Interviewer: How does a nanobody grip a largely helical surface where charged side chains sit among small hydrophobic patches? That is the problem at this site on chorismate mutase from Pseudomonadota.

The target sequence is: MTATPHPLPLCTSLDEVRQHIDRIDCQLVALIAERGGYVAQAAGFKRSADDVAAPQRVAQVLDKVRTLAQQQGASPEVVEAVWRAMIEAFIREEHAQWQAQGSQA

The starting nanobody is: QVQLQESGGGSVQAGGSLRLSCVASGSTSDILLVDWYRQAPGKQRELVAGIGAAGSIEYGDFVKGRFTISRDNAKNTVYLQMDSLKPEDTAVYYCAALDVTRSGKGFEYWGHGTQVTVSS

The predicted pose of the binder on its target:
């Protein structure tokens, strides 16, 4: 028994399924862009490159998204795998932003 | 727990090469990143190169194509090949691992460092 907010429309073709996924991907990319903006701001508060990988914060984020996955009826395993990859990418971007801003060493 | 051991440092002439190794042991399955940092006397620690579990690779701006990071997952080893070494590369080189466990704990583990000395 799944506890979803509402049932998804029943699709009649693979093309229809893909259209819904494409629509959702547009929304996800917009949110990822917004997230990236705040990651760039965080780089301005860091004092060295090794401050960028905030291990306690990473752990908190992963714990929060696993909890959100359970609450939303999503697979915690899928959500954690996505967030691990996304956090890895954003740590790399934050390093680049920190270096580009000429942060005090 | 994760333990990191660097090796491969030493003294070389300018223009020479060294290959650093970082061997990880212990509970390594949740490591997200392995990065190389360096610190010269009187300077802040700076990122040299990094490699992530999802395959991301990054280099510090000063590297300019001279170093290459790679990984051998079968040996739990991350390598830093350093070519065209300059006296400015003289530093202690550290590997660091970002470990985020399924229990919601995050740790950053560091090796003890390996000295690289480049003479002019």
């Amino acid at each position: 028994m799944t506890a979803t907010p509402h049932p998804l429309p029943l699709c009649t073709s693979l093309d229809e399924v893909r259209q819904h996924i494409d629509r959702i991907d547009c929304q996800l990319v917009a949110l990822i862009a917004e997230r990236g903006g705040y990651v760039a701001q965080a780089a301005g508060f860091k004092r060295s490159a090794d401050d960028v990988a905030a291990p306690q914060r990473v752990a908190q984020v992963l714990d929060k998204v696993r909890t959100l996955a359970q609450q939303q009826g999503a697979s915690p395993e899928v959500v954690e795998a996505v967030w691990r990859a996304m956090i890895e990418a954003f740590i790399r971007e934050e390093h680049a932003q920190w270096q580009a801003q000429g942060s005090q060493a | 727990q994760v333990q990191l051991q660097e090796s491969g440092g030493g003294s070389v002439q300018a223009g020479g090469s060294l290959r650093l190794s970082c061997v990880a042991s212990g509970s390594t399955s949740d490591i997200l990143l392995v990065d190389w940092y360096r610190q010269a006397p009187g300077k802040q620690r700076e990122l040299v190169a990094g490699i992530g579990a999802a395959g991301s690779i990054e280099y510090g701006d000063f590297v300019k194509g001279r170093f290459t990071i790679s990984r051998d997952n079968a040996k739990n080893t991350v390598y830093l090949q350093m070519d065209s070494l300059k006296p400015e590369d003289t530093a202690v080189y550290y590997c660091a691992a970002l470990d985020v466990t399924r229990s919601g704990k995050g740790f950053e583990y560091w090796g003890h460092g390996t000295q690289v000395t480049v003479s002019s």

Designer: It has to satisfy charges and cover nonpolar surface together. None of these binders has been made or assayed, so every structure and outcome is a prediction. Numbering runs sequentially along each chain, without an antibody scheme.

At the start, the binder's CDR2 hydrogen-bonds to target E88, and CDR1 lies against target R84, E88, I91 and R92. CDR3 covers target P55, V58, A59 and L62, while framework R45 forms a salt bridge with target D50. Each design is compared with the parent sequence, the best one so far.

Interviewer: What happens with G to Y at position 50, G to H at position 52 and G to I at position 106?

Designer: In CDR2, G50 grazes target R92, and G52 grazes E88 and R92. G106, in CDR3, lightly meets target P55, Q56 and A59. The design ranks far worse, with no reliable placement on the target. Bulky replacements may crowd the interface, but no single mutation can be blamed.

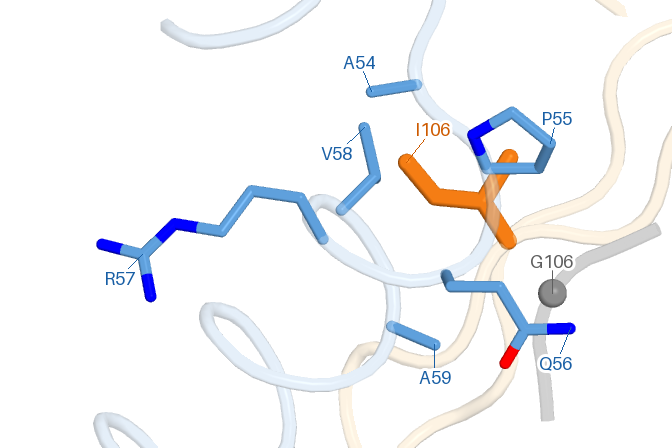
G to I at position 106, overlaid on the parent's pose near target P55, Q56 and A59, with the old side chain gray, the new one orange and target residues blue. In every panel, a dashed line is a polar contact in that particular model; only those that persist from model to model count as bonds in the text.

Interviewer: And A to F at position 54 with E to M at position 58?

Designer: Both are in CDR2. A54 rests against target A85 and hydrogen-bonds to E88 through its backbone. E58 lies along target R92 and H95, with a salt bridge to the arginine and a hydrogen bond to the histidine. The modelled interaction gets stronger, and this becomes the parent sequence.

F54 keeps the backbone bond and spreads over target R84, A85 and E88. M58 gives up the polar links but contacts target R92, H95 and A96. Charged side chains have hydrocarbon stems, and covering these probably helps, though the two mutations share the credit.

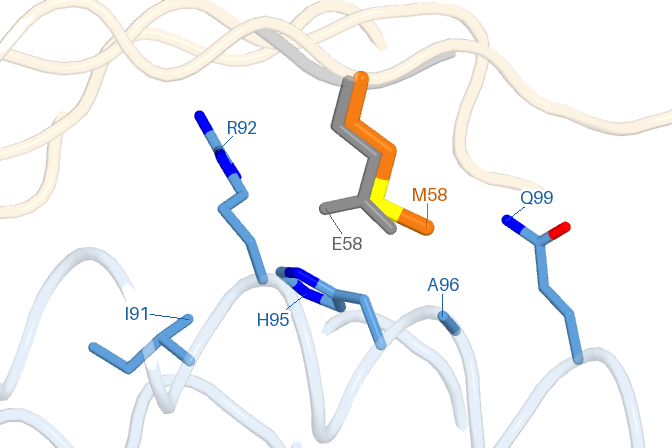
E to M at position 58, beside target R92, H95 and A96.

Interviewer: What about G to P at position 50 and R to L at position 102?

Designer: G50 has only its light contact with target R92, and R102, in CDR3, sits near the like charge of target R84. The design ranks much worse and has no dependable pose. Proline could distort the backbone, masking any benefit from removing the repulsion.

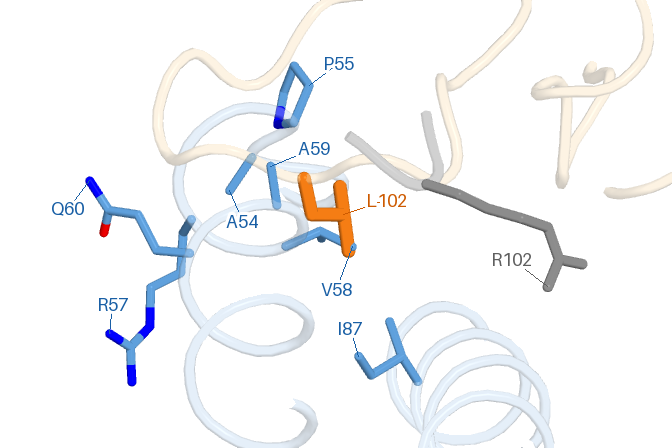
R to L at position 102, overlaid on the parent's pose near target P55, V58 and A59.

Interviewer: How do D to T at position 30 and A to R at position 53 fare?

Designer: D30, in CDR1, brushes target R84, and the backbone of binder A53, in CDR2, hydrogen-bonds to target E88. The pair is predicted to weaken binding greatly, leaving the complex uncertain. Arginine might seem a natural partner for E88, but it could disturb the loop or repel target R84.

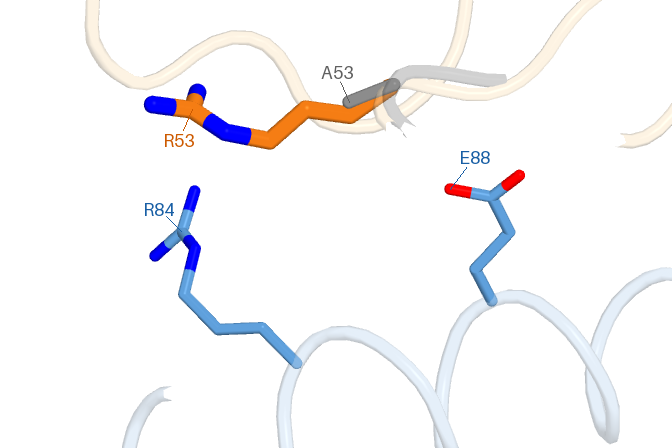
A to R at position 53, overlaid on the parent's pose beside target R84 and E88.

Interviewer: Take D to Y at position 30, L to M at position 98 and R to K at position 102.

Designer: D30 and R102 are both near target R84, and L98, in CDR3, rests against target A53 and P55. This ranks far below the parent sequence. Two of the mutations are chemically conservative, but without a trustworthy pose the cause stays unclear.

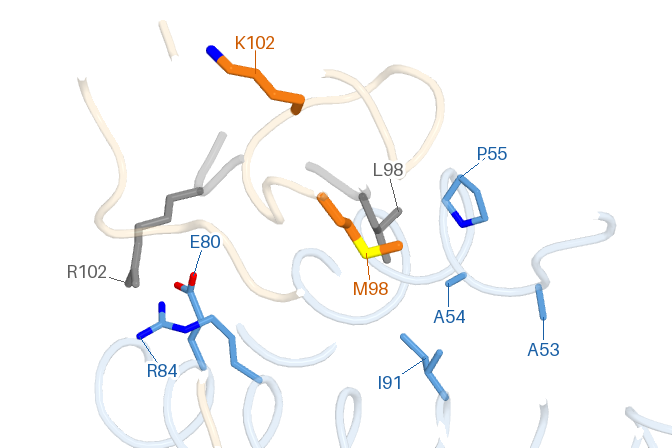
L to M at position 98 and R to K at position 102, with target A53, P55 and R84.

Interviewer: What does G to A at position 50 do alone?

Designer: The glycine just reaches target R92. With alanine, the modelled interaction gets much weaker, and no convincing pose emerges. That is a large effect for one methyl group, and the contacts don't explain it.

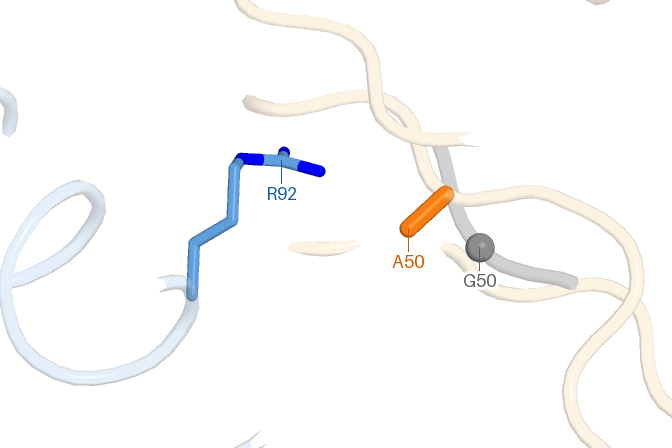
G to A at position 50, beside target R92.

Interviewer: And E to M at position 108?

Designer: This CDR3 glutamate skims target D50, A53 and P55. The mutation is predicted to strengthen binding and joins the parent sequence. M108 only brushes target A53 and P55, and binder L98 loses its contact with target A53. With so little new packing, the likely benefit is removing a negative charge near target D50.

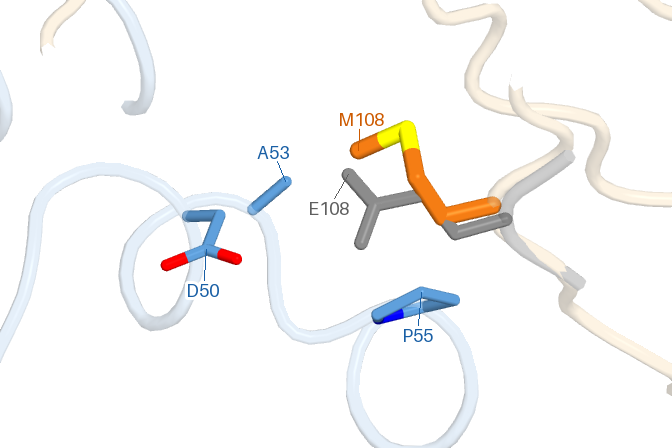
E to M at position 108, near target D50, A53 and P55.

Interviewer: What follows from D to V at position 30, L to V at position 33 and G to N at position 106?

Designer: D30 grazes target R84, and G106 grazes P55, Q56 and A59. L33, in CDR1, nestles against target E88, I91 and R92. The design ranks far worse and cannot be placed with confidence. Valine may be too short to do the leucine's job, although the other mutations could also be responsible.

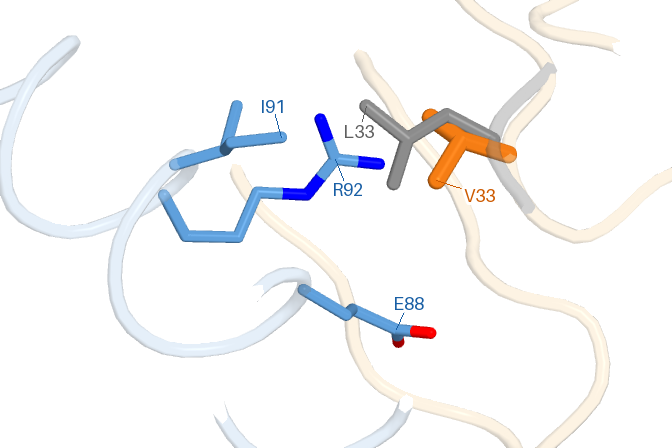
L to V at position 33, overlaid on the parent's pose beside target E88, I91 and R92.

Interviewer: How about G to L at position 50?

Designer: Again the starting point is a faint contact with target R92. The design ranks about level with the parent sequence and is not kept. L50 reaches target H95, but binder L33 loses its packing against E88 and R92, and binder D35 loses its salt bridge to R92. Gain and loss seem to cancel. Since leucine is tolerated where alanine is not, size alone cannot explain this position.

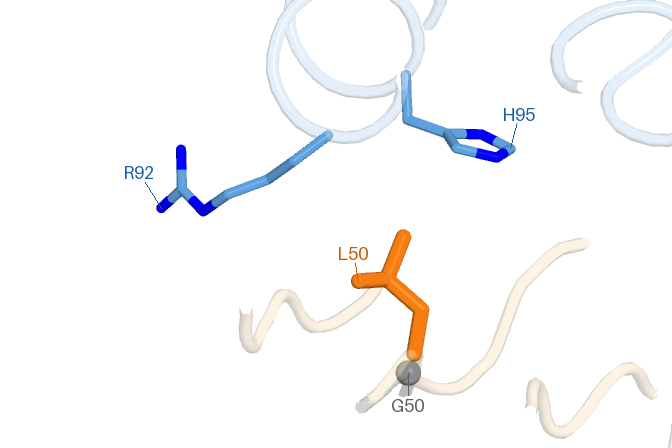
G to L at position 50, with target R92 and H95.

Interviewer: What about L to Y at position 98?

Designer: L98 now leans on target P55. With tyrosine, the modelled interaction gets weaker. Yet Y98 hydrogen-bonds to the backbone of target A53 and contacts target A53, A54, P55, V58 and I91. Fitting the ring or burying its hydroxyl may carry a cost, but the contacts themselves don't account for the decline.

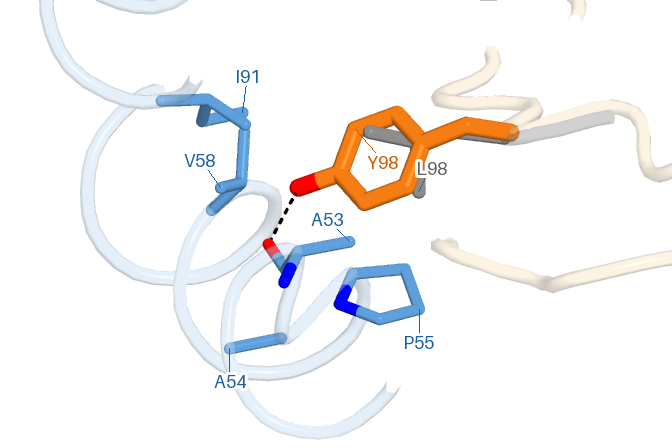
L to Y at position 98, among target A53, A54, P55, V58 and I91.

Interviewer: And G to Q at position 52 with G to L at position 104?

Designer: G52 lies lightly against target E88 and R92, and G104, in CDR3, against target A59. Together the mutations are predicted to weaken binding sharply, and the pose is unresolved. Either glycine may allow a close approach or a backbone turn that other residues cannot.

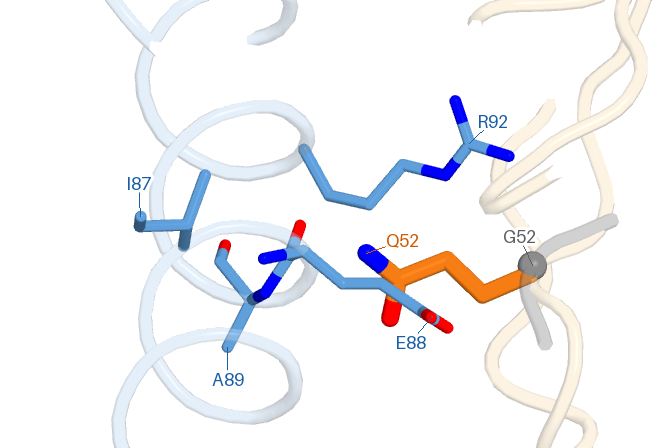
G to Q at position 52, overlaid on the parent's pose near target E88 and R92.

Interviewer: Consider D to I at position 30, G to I at position 50 and S to L at position 56.

Designer: D30 and G50 make marginal contacts with target R84 and R92, respectively. S56, in CDR2, lies against and hydrogen-bonds to target E88 and R92. The design ranks much worse, without a credible pose. Leucine lacks serine's hydroxyl, a plausible cause that is not isolated here.

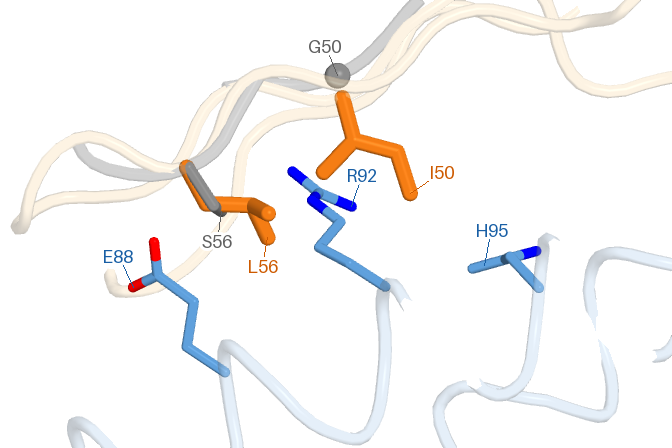
S to L at position 56 and G to I at position 50, overlaid on the parent's pose near target E88, R92 and H95.

Interviewer: What do L to P at position 32 and A to G at position 53 do?

Designer: L32, in CDR1, covers parts of target R84 and E88, and binder A53 makes its backbone bond to E88. The modelled interaction gets far weaker, with no settled arrangement. Proline restricts a backbone and glycine loosens one, so either could reshape the loops around target E88.

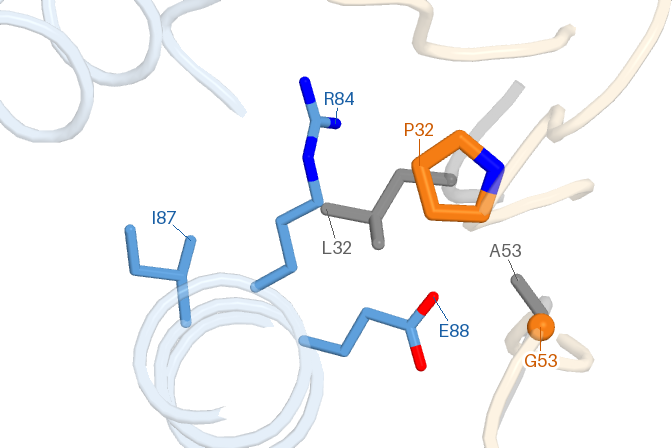
L to P at position 32 and A to G at position 53, near target R84, I87 and E88.

Interviewer: How about G to L at position 50, T to E at position 101 and G to A at position 106?

Designer: All three residues make only light contact: G50 with target R92, T101 in CDR3 with R84, and G106 with P55, Q56 and A59. This design ranks better and becomes the parent sequence.

L50 lies against target R92 and H95, A106 settles on P55, and E101 grazes R66, E80 and R84. Binder Q44 gains contact with target S48, M58 reaches Q99, and the backbone of binder I57 hydrogen-bonds to R92. Binder L32 loses its packing against R84, while L33 and D35 lose their hold on R92.

Leucine alone makes little difference, so the gain seems to need at least one CDR3 mutation. Glutamate may suit the nearby arginines, and alanine may steady the loop.

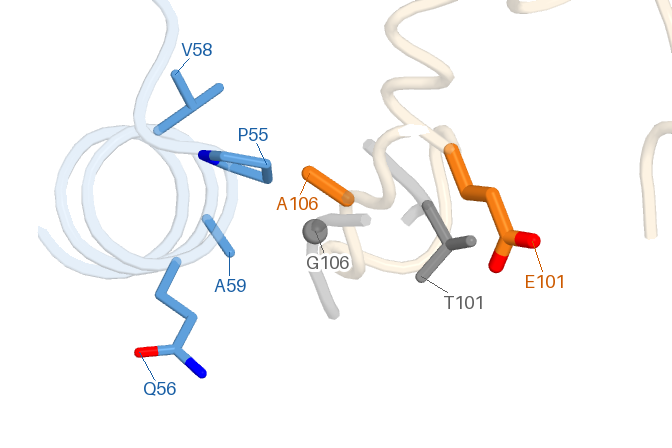
G to A at position 106 and T to E at position 101, with target P55, Q56, V58 and A59.

Interviewer: And L to R at position 32, S to F at position 56 and R to D at position 102?

Designer: L32 contacts target E88, S56 hydrogen-bonds to E88 and lies against R92, and R102 rests against R84. The set is predicted to weaken binding severely, and no pose is reliable. The new charges look complementary on paper, but burying them, or trading the serine hydroxyl for a ring, may cost too much.

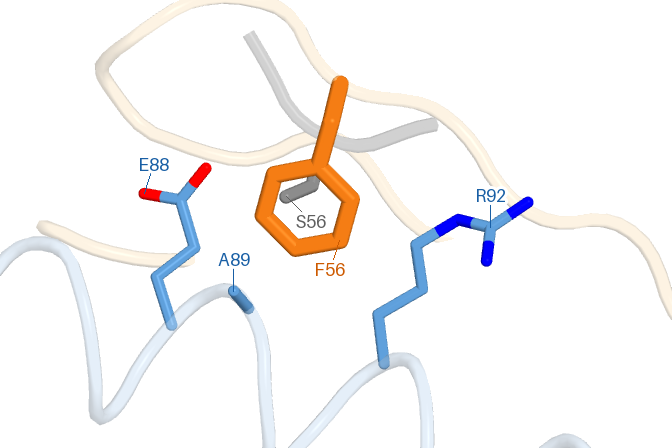
S to F at position 56, overlaid on the parent's pose beside target E88, A89 and R92.

Interviewer: What about D to L at position 30, L to I at position 32 and F to Y at position 107?

Designer: D30 now makes a backbone hydrogen bond to target R84, L32 rests on E88, and F107, in CDR3, skims P55. The design ranks worse. L30 merely grazes target R84, I32 only brushes R84, I87 and E88, and Y107 stays marginal at P55. Binder A106 gains target V58, but Q44 loses S48. A looser CDR1 is the likely cost.

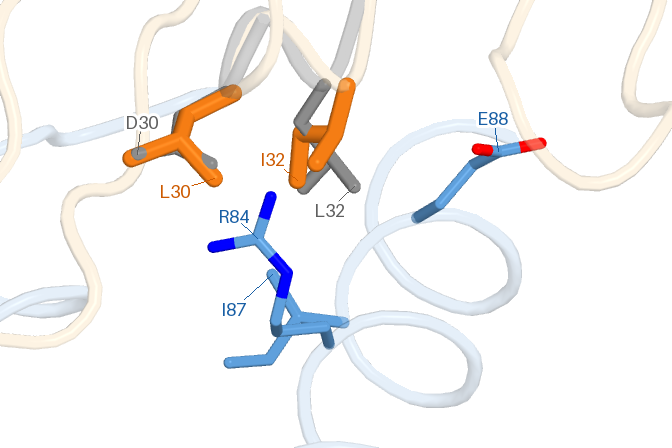
L to I at position 32 and D to L at position 30, near target R84, I87 and E88.

Interviewer: Which design comes out best overall?

Designer: The one carrying L50, F54, M58, E101, A106 and M108. It ranks far better than the start, and its predicted interface is confident.

Its sequence is: QVQLQESGGGSVQAGGSLRLSCVASGSTSDILLVDWYRQAPGKQRELVALIGAFGSIMYGDFVKGRFTISRDNAKNTVYLQMDSLKPEDTAVYYCAALDVERSGKAFMYWGHGTQVTVSS

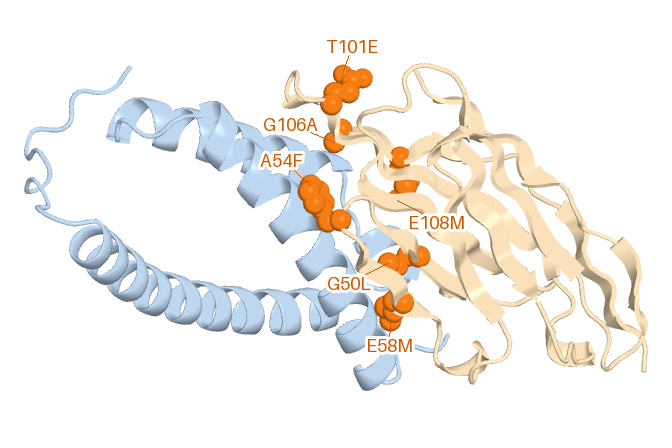
The whole final complex, with the target pale blue, the binder pale orange and side chains that differ from the start as orange spheres.

Interviewer: So what does this target want from a binder?

Designer: The predictions favor a CDR2 that holds target E88 through the backbone of binder residues 53 to 56 and the hydroxyl of S56. Around that anchor they favor hydrophobic cover: an aromatic ring at binder position 54 over target R84 and A85, methionine at 58 along target R92 to Q99, and leucines at 32 and 33 by target E88 and I91. Binder L50 fits against target R92 and H95, with a gain only alongside E101 and A106.

In CDR3, they favor modest nonpolar side chains, L98, V100 and A106, against target P55 and V58. Position 108 does better uncharged near target D50, which framework Y37, R45 and W110 already engage.

They disfavor alanine at binder position 50 and tyrosine at 98. Replacing binder D30, L32, L33, G52, A53, S56, R102 or G104 also looks risky, though that evidence comes only from combined mutations.